Questions and Answers on an Antibody Against a DUF1922 Domain-Containing Protein

The target is a DUF1922 domain-containing protein from Candidatus Bathyarchaeota archaeon, with this sequence: MFELASFYDVVCPHCGRIYKWCKYDLPIDKCENCGNKLAHEEDGELVWKEDVLVFGVWSNSAQVREVSERIRRKFEHKED

The starting antibody Fv, heavy chain and light chain, each numbered in sequence from its own first residue: VH: EVQLQQSGPELVKPGASVKISCKASGYTRKYYFMNWMKQSPEKSLEWIGEIDMEDGETTDNQKFKAKATLTVDKSSSTAYMQLKSLTSEDSAVYYCARNPLEYWGQGTSVTVSS VL: DIVLTQSPASLAVSLGQRATISCRASESLRDDGINYLQWYQQKPGQPPKVLIYAASKLVSGVPARFSGSGSGTDFSLNIHPVEEDDIAMYFCQQGSDLTATFGGGTKLEIK

This is the structural model for those sequences.
């Protein structure tokens, strides 16, 4: 099985903020928009939290925006 | 090690329905999407749609919206695709594929014969 | 939907020579500096495996004799030198639009 890309698009699961060109091994600690943690410490190193959305080679910019918008609606606590 | 295990081959009559399963196991992130693809013998791969494994929301290829219904059982990490009103044009190998990291299932052959 | 047109449909190449496969998109696949175009290899009885992402970036573990090029609407996959293990179907795939689409495929054979 081939390894996938070294760069990913990431969406904050709490507020939907999009981070492009992230590296899997260089996590962002806190979301700049909502302040929630996106990483936690394991053995003295930051690793992405399991609830962070990571988009690989299959995903596209439109898909990332669609997922981000769905999360933003939930963050605002509205269905319509 | 991520694995996607699909249900076995299906041989069915025209007009019937089938439901294909795709069970994810191994190292799995909490939030991910399952994609479904169709590959017929003389056609390329066609993307059917994807489903959010957490909340069951789908993004569907309009071409397949009347043919395929995607669902998920979150507790068992299993995605399902139901194909209805089968015709010979639906005979194909169907794959599930996980996003991110893009792992593919082994494929499920569906054969529709009269 | 974005249409991907591959050519040729089949290609026979001698061992050690160059194989070139073309993929043309009906719309630009470039968004935010990234060309959302992947290349897959599929051997008989197996699911597709990704070789190249973002038009030109080699997936880890894929031999360096595979390379991708192009931008916007015109893309190519090159295999040089062709080896026996390269007998397969090859597909391009776009991830620029919400509806993912694939090229029609190219069958590579050794002559």
């Amino acid at each position: 099985m081939f390894e996938l890309a070294s760069f990913y698009d990431v969406v904050c699961p709490h507020c939907g903020r999009i981070y492009k060109w992230c590296k899997y091994d260089l996590p962002i600690d806190k979301c700049e928009n909502c302040g929630n943690k996106l990483a936690h410490e394991e053995d003295g190193e930051l690793v992405w939290k399991e609830d962070v959305l990571v988009f690989g080679v299959w995903s596209n910019s439109a898909q990332v925006r669609e997922v981000s918008e769905r999360i933003r609606r939930k963050f605002e606590h509205k269905e319509d | 090690e991520v694995q996607l295990q699909q249900s076995g081959p299906e041989l069915v009559k025209p007009g019937a329905s089938v439901k294909i399963s795709c069970k994810a196991s191994g190292y799995t992130r909490k939030y991910y999407f399952m994609n479904w693809m169709k590959q017929s013998p003389e056609k390329s791969l066609e993307w059917i749609g994807e489903i959010d494994m957490e909340d069951g929301e789908t993004t569907d290829n309009q071409k397949f919206k009347a043919k395929a219904t995607l669902t998920v059982d979150k507790s068992s990490s299993t995605a399902y695709m139901q194909l209805k009103s089968l015709t010979s044009e639906d005979s194909a190998v169907y794959y599930c594929a996980r996003n991110p990291l893009e792992y593919w299932g082994q494929g499920t052959s569906v054969t529709v014969s009269s | 939907d974005i249409v991907l047109t591959q050519s040729p449909a089949s290609l026979a190449v001698s061992l050690g020579q160059r194989a070139t496969i073309s993929c043309r998109a009906s719309e630009s696949l470039r968004d935010d500096g990234i060309n959302y175009l992947q290349w897959y290899q599929q051997k008989p009885g197996q699911p597709p495996k990704v070789l190249i992402y973002a038009a030109s970036k080699l997936v880890s573990g894929v031999p360096a004799r595979f390379s991708g090029s192009g931008s916007g609407t015109d893309f190519s996959l090159n295999i040089h030198p062709v080896e026996e293990d390269d007998i397969a179907m090859y597909f391009c795939q776009q991830g620029s639009d919400l509806t993912a689409t694939f090229g029609g495929g190219t069958k590579l054979e050794i002559k």

Every structure and every outcome described here is a computer model's prediction, and none of it has been measured in an experiment.

Q: What's the predicted binding verdict on heavy Asp52Asn together with light Tyr36Met, both made in the starting design?

A: Indifferent: no real change is expected, and the starting design stays the best design so far. Heavy Asp52, in the second CDR, forms a salt bridge with the target's Arg70. Asparagine has no charge to offer, and in the model it only grazes the target's Leu53. Light Tyr36, in the first CDR, packs against the target's Ser61, while Met36 makes light contact with Val57, Ser59 and Ser61. Elsewhere, light Asp32 loses its salt bridge with the target's Lys20, and heavy Trp47 starts to pack on Gln63. Perhaps methionine is bulky enough to stand in for tyrosine, but with two mutations at once the level result can't be assigned to either.

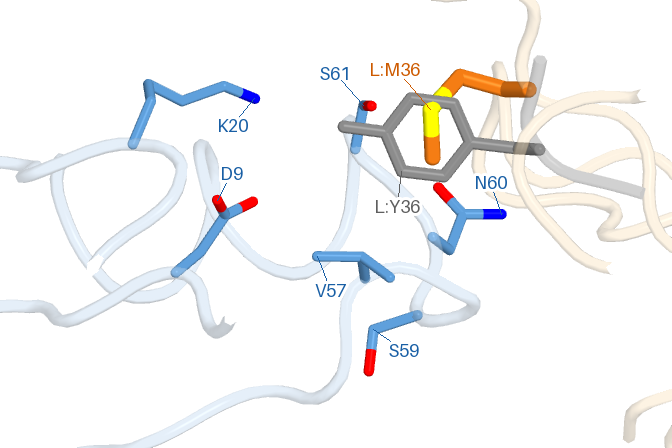
Light Tyr36Met, with the old side chain in gray, the new one in orange and the target's residues, among them Val57, Ser59 and Ser61, in blue. Throughout, dashed lines are the polar contacts of just the one model drawn; the text goes by what most predictions agree on, which may be fewer bonds.

Q: Statement: heavy Pro100Tyr with light Asp32Thr, made in the same starting design, would impair recognition of the target. True?

A: True, recognition is predicted to be impaired, so neither mutation is kept. Heavy Pro100 sits in the third CDR and packs on the target's Val54 and Phe55. Light Asp32, in the first CDR, pairs its negative charge with the target's Lys20. The variant's model isn't reliable enough to show where Tyr100 or Thr32 goes. Threonine is uncharged, so it can't replace the salt bridge, and that may be part of the cost. How much belongs to tyrosine is unknown.

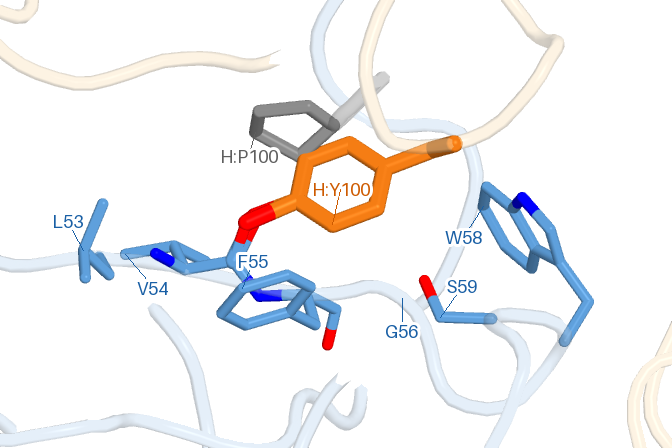
Heavy Pro100Tyr beside the target's Val54 and Phe55.

Q: In which direction does light Tyr36Gly, on its own, push binding?

A: Downward, by prediction, and the starting design remains the one to beat. This is the position that held methionine in the first variant, now tested alone. Tyr36 lays its ring against the target's Ser61. Glycine has no side chain to put there, and the model can't place this stretch with confidence. A likely reason for the loss is simply missing bulk, which also fits the level result seen with methionine.

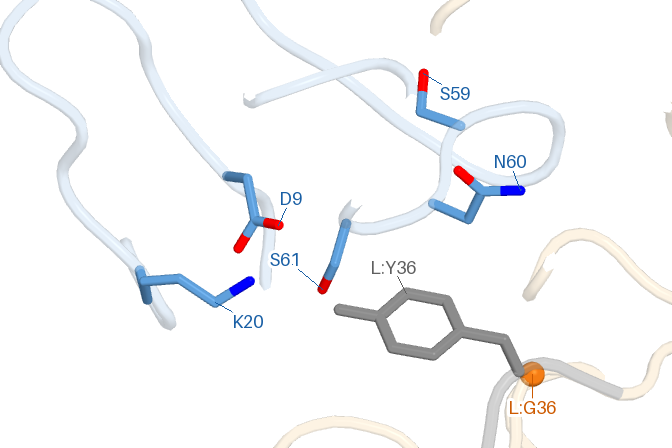
Light Tyr36Gly near the target's Ser59, Asn60 and Ser61.

Q: Which direction does binding move with heavy Asp55Pro plus heavy Glu102Asp?

A: Nowhere; it is predicted to stay flat, and the best design so far is unchanged. Asp55, in the second CDR, makes a salt bridge with the target's Lys74. Proline can't do that, and it finds no steady partner on the target. Glu102, in the third CDR, packs on the target's Leu4 and Trp58; the shorter Asp102 keeps Trp58 and gives up Leu4. One inference is that the charge pair with Lys74 adds little here, although a small gain from one mutation could be hiding a small loss from the other.

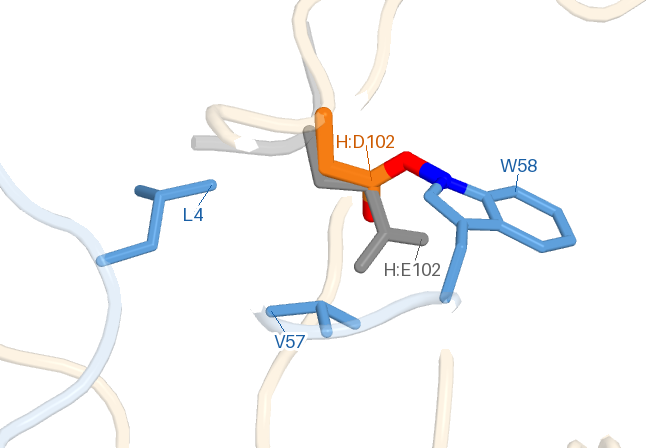
Heavy Glu102Asp beside the target's Leu4 and Trp58.

Q: Tell me if light Tyr36Phe combined with light Gly95Arg compromises binding.

A: Yes, binding is predicted to be compromised, and both mutations are dropped. Phe36 keeps the aromatic ring of Tyr36 and loses only its hydroxyl. Gly95, in the third CDR, lies lightly against the target's Trp58, Ser59, Asn60 and Ser61. Arginine is far larger than glycine, so crowding at that close approach is a plausible cause. The new side chains have no dependable position in the model, however, and the pair leaves open whether Phe36 does any harm itself.

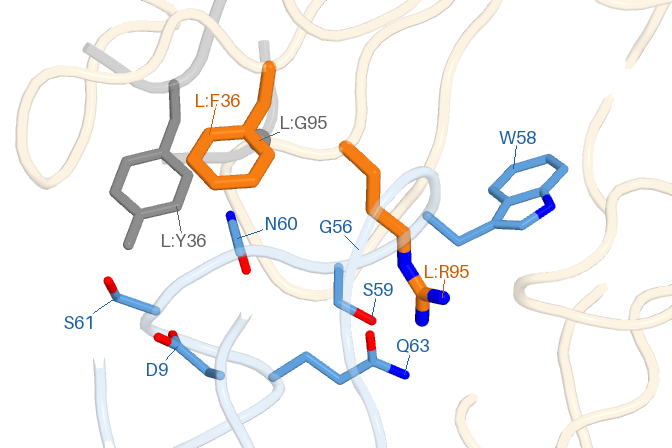
Light Tyr36Phe and light Gly95Arg, with the target's Trp58, Asn60 and Ser61 among the residues drawn.

Q: What's the predicted verdict on light Asp32Asn with light Tyr36Phe?

A: Unfavorable: weaker binding is expected, and the starting design is kept. Phenylalanine returns at position 36, this time next to a change at Asp32, the partner of the target's Lys20. Asparagine is close to aspartate in size but carries no charge, so a lost attraction to Lys20 may contribute. Once more the model can't settle the new contacts. Phe36 has now appeared in two weaker variants, each time with a companion, so its own effect is still not isolated.

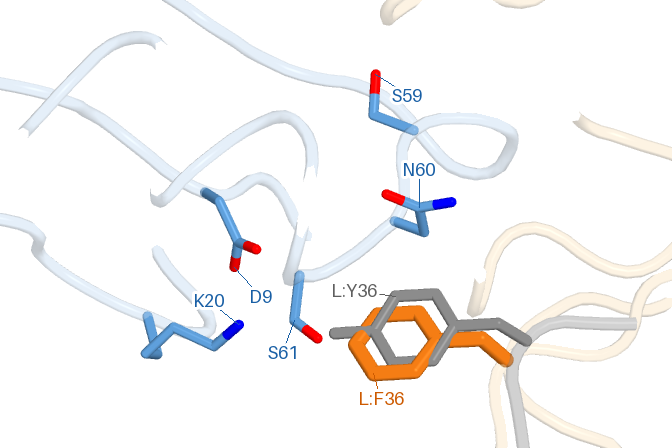
Light Tyr36Phe near the target's Asp9, Lys20 and Ser61.

Q: Statement: light Gln93Leu with light Asp97Tyr would impair recognition of the target. True?

A: True, the prediction is that recognition would be impaired, and the design isn't updated. Both positions are in the light chain's third CDR. Gln93 makes only slight contact with the target's Trp58. Asp97 holds the target's Asn60 through a hydrogen bond from its own backbone, not from its side chain. Tyrosine is much bulkier than aspartate, and it may disturb that arrangement. That stays a guess, since the variant has no trustworthy pose and leucine changed at the same time.

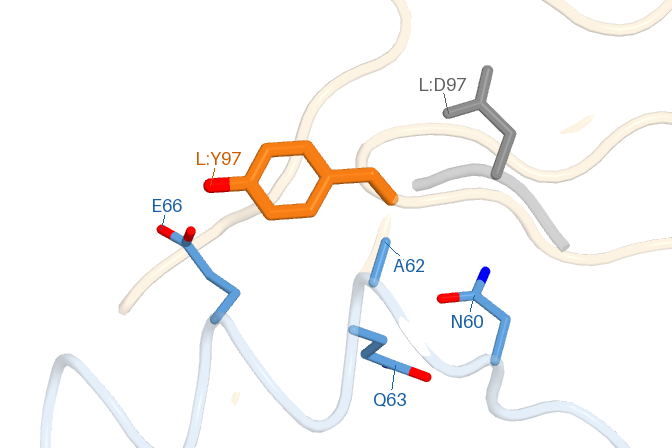
Light Asp97Tyr laid onto the earlier design's pose, near the target's Asn60, Ala62 and Gln63.

Q: In which direction does light Tyr36Asn plus light Tyr53Asp push binding?

A: Downward in the predictions, with neither mutation carried forward. Tyr53 is a framework residue just before the second CDR. It packs on the target's Ala5 and Val57, and its side chain hydrogen-bonds to the backbone of Ser6. Aspartate is small and charged, a poor match for the greasy side chains of Ala5 and Val57, which may explain some of the loss. Asn36 also removes an aromatic ring from Ser61. The model gives no firm view of either replacement, and their shares can't be separated.

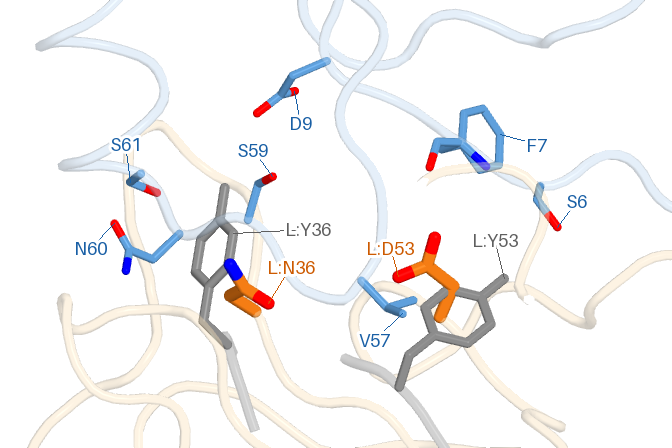
Light Tyr36Asn and light Tyr53Asp, with the target's Ser6, Val57 and Ser61 among the residues drawn.

Q: Which direction does binding move with heavy Phe33Asn and light Leu98Asp?

A: Downward, as modelled, and the starting design still leads. Heavy Phe33, in the first CDR, packs on the target's Phe55 and Val67. Light Leu98, in the third CDR, packs on Ala62 and Gln63. Both mutations put a polar or charged group where a hydrophobic one had been, and that mismatch is the likeliest reason for the drop. No reliable contacts can be read for Asn33 or Asp98, and which of them costs more is unknown.

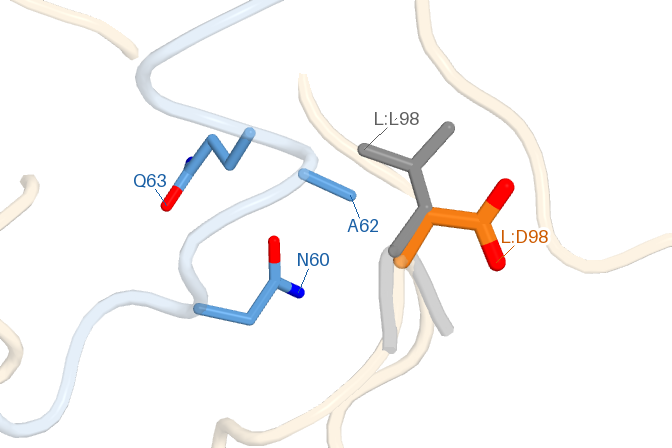
Light Leu98Asp beside the target's Ala62 and Gln63.

Q: Tell me if heavy Asn35Met, made alone, compromises binding.

A: No, binding is predicted to stay intact, neither better nor worse, so the best design so far stands. Asn35 is in the first CDR and packs on the target's Trp58. Met35 packs on the same tryptophan. Around it the contacts trade places: heavy Pro100 gains packing on Tyr8 and heavy Trp104 on Trp58, while heavy Lys30 loses its backbone hydrogen bond with Glu50. Since the main contact survives the change, a level result is reasonable.

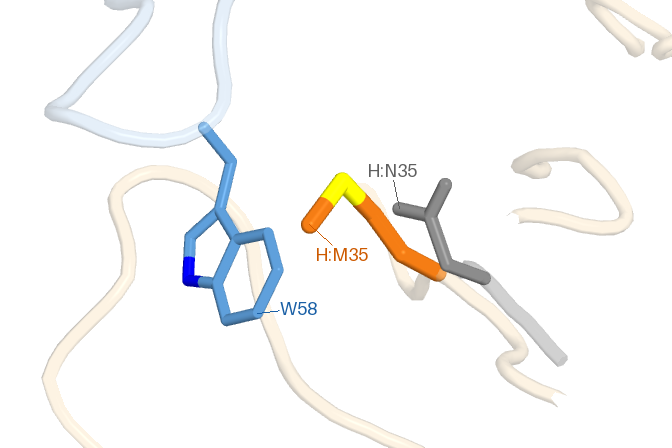
Heavy Asn35Met against the target's Trp58.

Q: What's the predicted verdict on light Tyr53Phe, also made alone?

A: Unfavorable: weaker binding is expected, and Tyr53 stays. This mutation is a clean test of one hydroxyl group, because phenylalanine keeps the ring. In the best design so far, Tyr53 packs on the target's Ala5 and Val57 and hydrogen-bonds to the backbone of Ser6. Phenylalanine can't make that hydrogen bond, and its loss is the probable reason for the drop, even though the variant's own pose is too uncertain to confirm it.

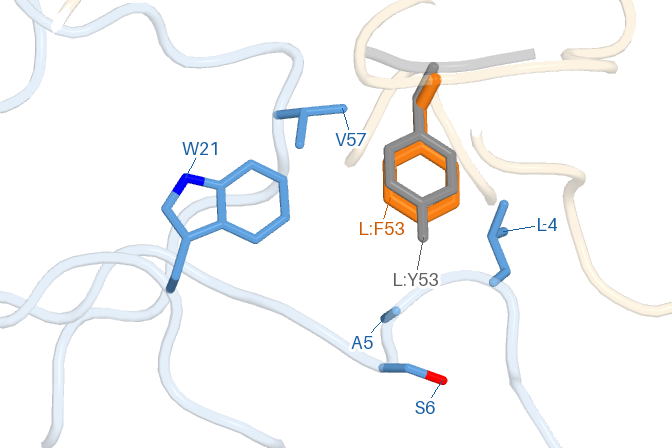
Light Tyr53Phe near the target's Ala5, Ser6 and Val57.

Q: Statement: light Ser96Val would impair recognition of the target. True?

A: Not true; recognition is predicted to improve, and by a large margin. Val96 is carried forward in the new best design so far. The position is in the light chain's third CDR, where serine only skims the target's Asn60, Ser61 and Ala62. Valine touches the same three residues just as lightly. Farther away, heavy Glu50 gives up a hydrogen bond to Gln63 and gains a salt bridge with Arg70, and heavy Thr59 begins to pack on Glu66. Heavy Lys30 loses its contacts with Glu50 and Asp51. These shifts don't account for so large a gain, so the cause stays open.

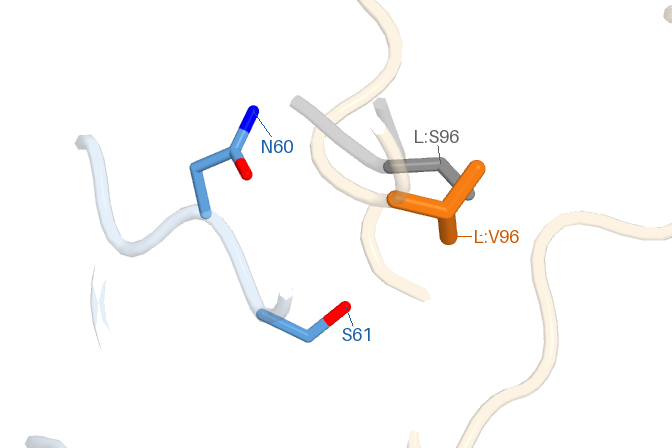
Light Ser96Val beside the target's Asn60 and Ser61.

Q: In which direction does heavy Glu50His push binding, now that Val96 is in place?

A: Downward, according to the prediction, so Glu50 is kept. This residue of the second CDR packs on the target's Gln63 and forms a salt bridge with Arg70. His50 still packs on Gln63, but the salt bridge is gone. Losing a negative charge beside a positive arginine is a likely cause. Other contacts shift too: heavy Asp55 loses its salt bridge with Lys74, while heavy Trp47 gains packing on Gln63.

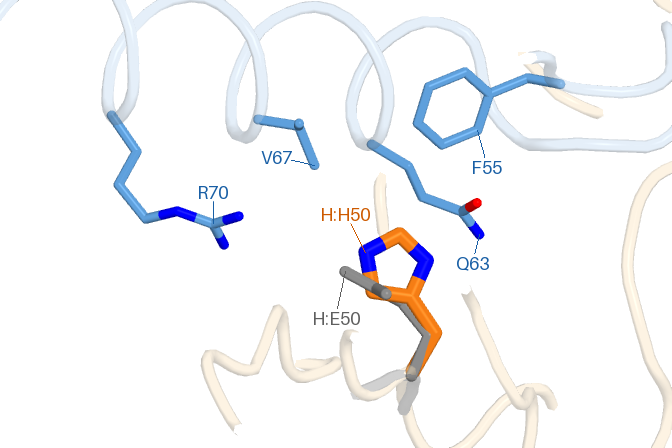
Heavy Glu50His near the target's Gln63 and Arg70.

Q: Which direction does binding move with heavy Arg29Lys and light Val96Leu?

A: Downward, and the predicted fall is large. The design with Arg29 and Val96 remains the best so far. Arg29, in the first CDR, packs on the target's Glu50, and its side chain hydrogen-bonds to the backbone of Lys49 and Val52. Val96 lies lightly against Asn60, Ser61 and Ala62. Leucine is larger than valine, and that light contact may leave no room for it. Lysine could be equally to blame; the two arrive together, and neither can be placed with confidence.

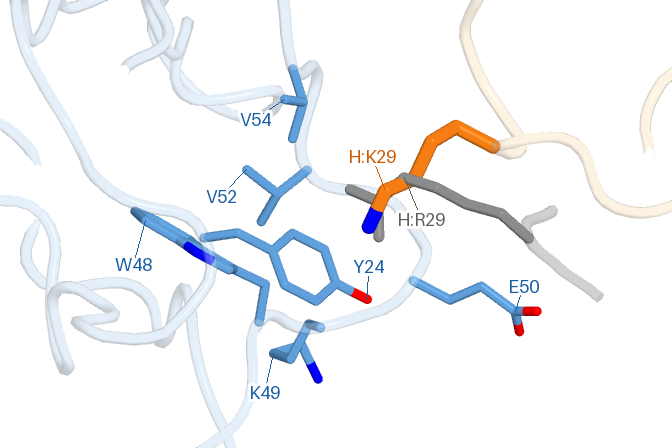
Heavy Arg29Lys near the target's Lys49, Glu50 and Val52.

Q: Tell me if heavy Tyr31Arg with light Asp97Asn compromises binding.

A: It doesn't; it is predicted to strengthen it, and both mutations join Val96 in the new best design so far. Arg31, in the first CDR, packs on the target's Asp51 and Leu53, just as Tyr31 did. Asn97 keeps the backbone hydrogen bond to the target's Asn60. A positive side chain next to the negative Asp51 is a plausible source of the gain. There are losses as well, since heavy Glu50 no longer bridges to Arg70, nor heavy Asp55 to Lys74. The pair was not split, so the credit can't be either.

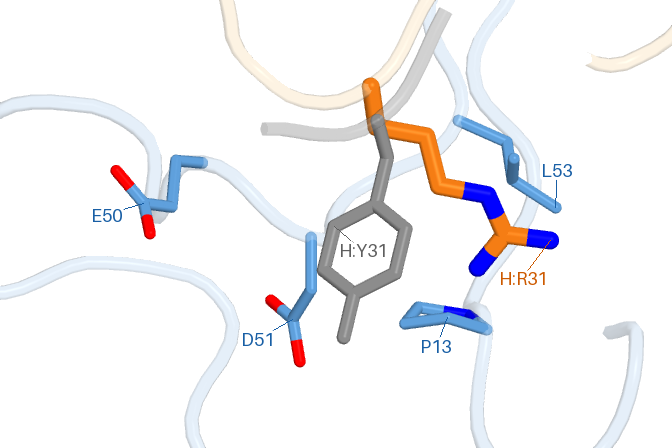
Heavy Tyr31Arg beside the target's Asp51 and Leu53.

Q: What's the predicted verdict on heavy Pro100Asp, made alone in this improved design?

A: Unfavorable: much weaker binding is expected, and Pro100 stays. In the current best, this third-CDR proline packs on the target's Val54. Asp100 has only faint contact with Tyr8, Val54 and Gly56. A charged side chain suits a valine poorly, which is the simplest reading of the drop. Nearby, heavy Arg29 loses its hydrogen bond to the backbone of Glu50, and heavy Thr59 no longer packs on Gln63.

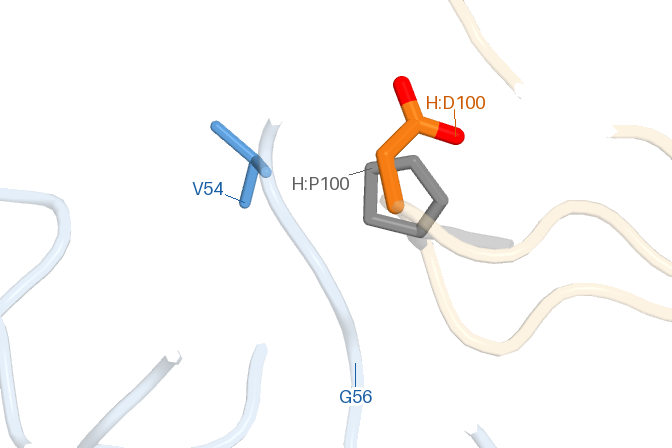
Heavy Pro100Asp near the target's Val54 and Gly56.

Q: Statement: heavy Arg29Lys together with heavy Pro100Asp would impair recognition of the target. True?

A: True, recognition is predicted to be impaired, and the best design so far doesn't change. Asp100 again leaves only weak contact around Val54. At position 29, lysine packs on the target's Glu50 and forms a salt bridge with it, but the arginine's hydrogen bonds to the backbone of Lys49, Glu50 and Val52 are missing. The charge is kept while that wider set of bonds is not. Pro100Asp is harmful alone in the predictions, so this variant can't show what lysine does by itself.

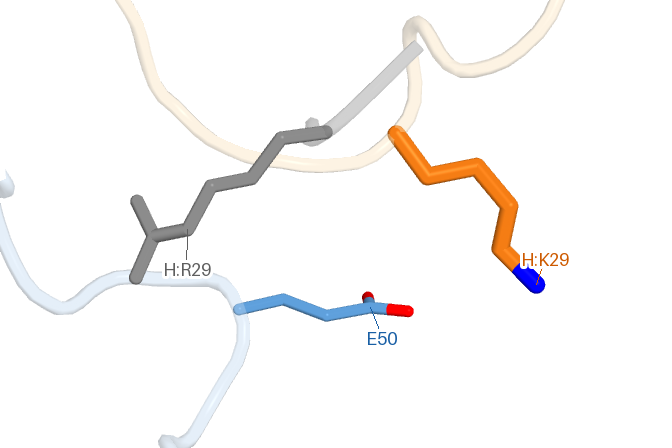
Heavy Arg29Lys beside the target's Glu50, with the old binder laid onto the new pose.

Q: In which direction does heavy Glu50His with heavy Thr59Ile push binding?

A: Upward, by prediction, and both mutations are carried forward. His50 was unfavorable earlier, when Glu50 held a salt bridge with the target's Arg70. In the design just before this one, that bridge is already absent, so histidine has less to lose, and it keeps the hydrogen bond to Gln63. Ile59, also in the second CDR, still packs on Gln63 and Glu66 but gives up threonine's hydrogen bond to Arg70. Light Tyr53 gains packing on Trp21, and light Lys57 gains a hydrogen bond to the backbone of Ala5. The contacts don't show which mutation brings the improvement.

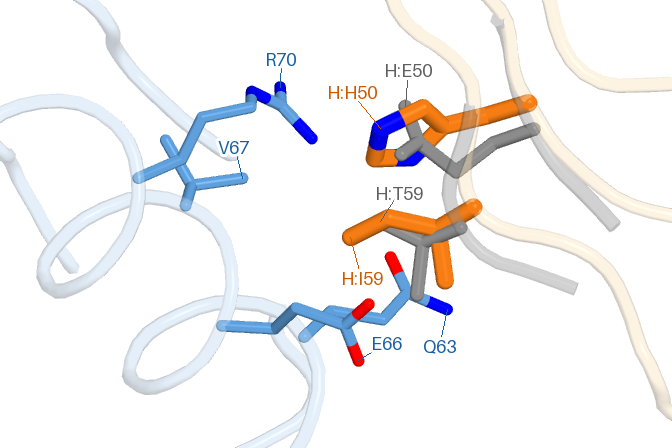
Heavy Glu50His and heavy Thr59Ile near the target's Gln63, Glu66 and Arg70.

The overall best is therefore this last design, predicted to bind far better than the start. It carries heavy Tyr31Arg, Glu50His and Thr59Ile, and light Ser96Val and Asp97Asn: VH: EVQLQQSGPELVKPGASVKISCKASGYTRKRYFMNWMKQSPEKSLEWIGHIDMEDGETIDNQKFKAKATLTVDKSSSTAYMQLKSLTSEDSAVYYCARNPLEYWGQGTSVTVSS VL: DIVLTQSPASLAVSLGQRATISCRASESLRDDGINYLQWYQQKPGQPPKVLIYAASKLVSGVPARFSGSGSGTDFSLNIHPVEEDDIAMYFCQQGVNLTATFGGGTKLEIK

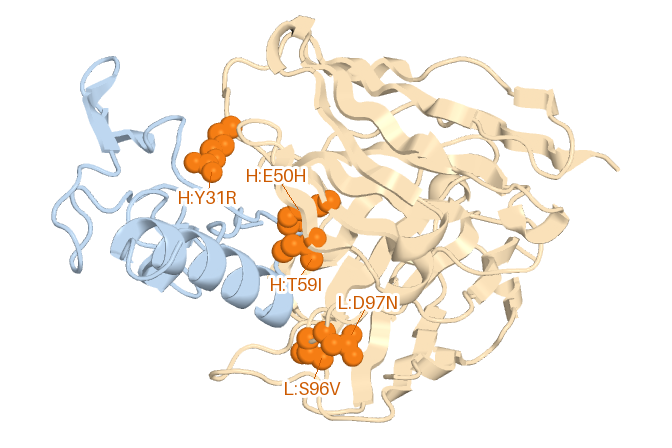
The whole final complex, with the target in pale blue, the binder in pale orange and the side chains that differ from the start as orange spheres.

What, then, does this target want from a binder? The predictions favor a light chain that keeps Tyr53, ring and hydroxyl together, because removing the hydroxyl alone weakens the modelled binding. They favor a side chain of some bulk at light 36: glycine fails alone, methionine is tolerated alongside another mutation, and phenylalanine and asparagine have been seen only in weaker pairs. At light 96, next to the target's Asn60 and Ser61, valine is strongly favored over serine, while leucine is suspect but untested alone.

On the heavy chain, the predictions favor a compact, uncharged proline at position 100, against the target's Val54. Aspartate there is costly by itself, and tyrosine did poorly in a pair. Phe33 suits the hydrophobic Phe55 and Val67, and light Leu98 suits Ala62, though their polar and charged replacements were tried only together. Arg29 looks worth keeping, since both variants with lysine are weaker, yet each contained a second change. Arginine at 31 fits the acidic Asp51, with its credit shared with light Asn97.

Charge pairs need a case-by-case view. Light Asp32 faces Lys20, and both variants that replaced it did worse, always with a partner; yet the first variant lost that salt bridge in the model without a penalty. Heavy Asp52 and Asp55 seem replaceable, as does Asn35, where methionine does equally well. Heavy position 50 depends on its surroundings: histidine hurts while glutamate is bridging to Arg70, and is accepted beside Ile59 once that bridge has gone.

What the predictions advise against is charge or strong polarity facing the hydrophobic patches, loss of side-chain bulk at light 36, and loss of the hydroxyl at light 53. They also urge caution with a large side chain in place of light Gly95, which did badly in its one paired test.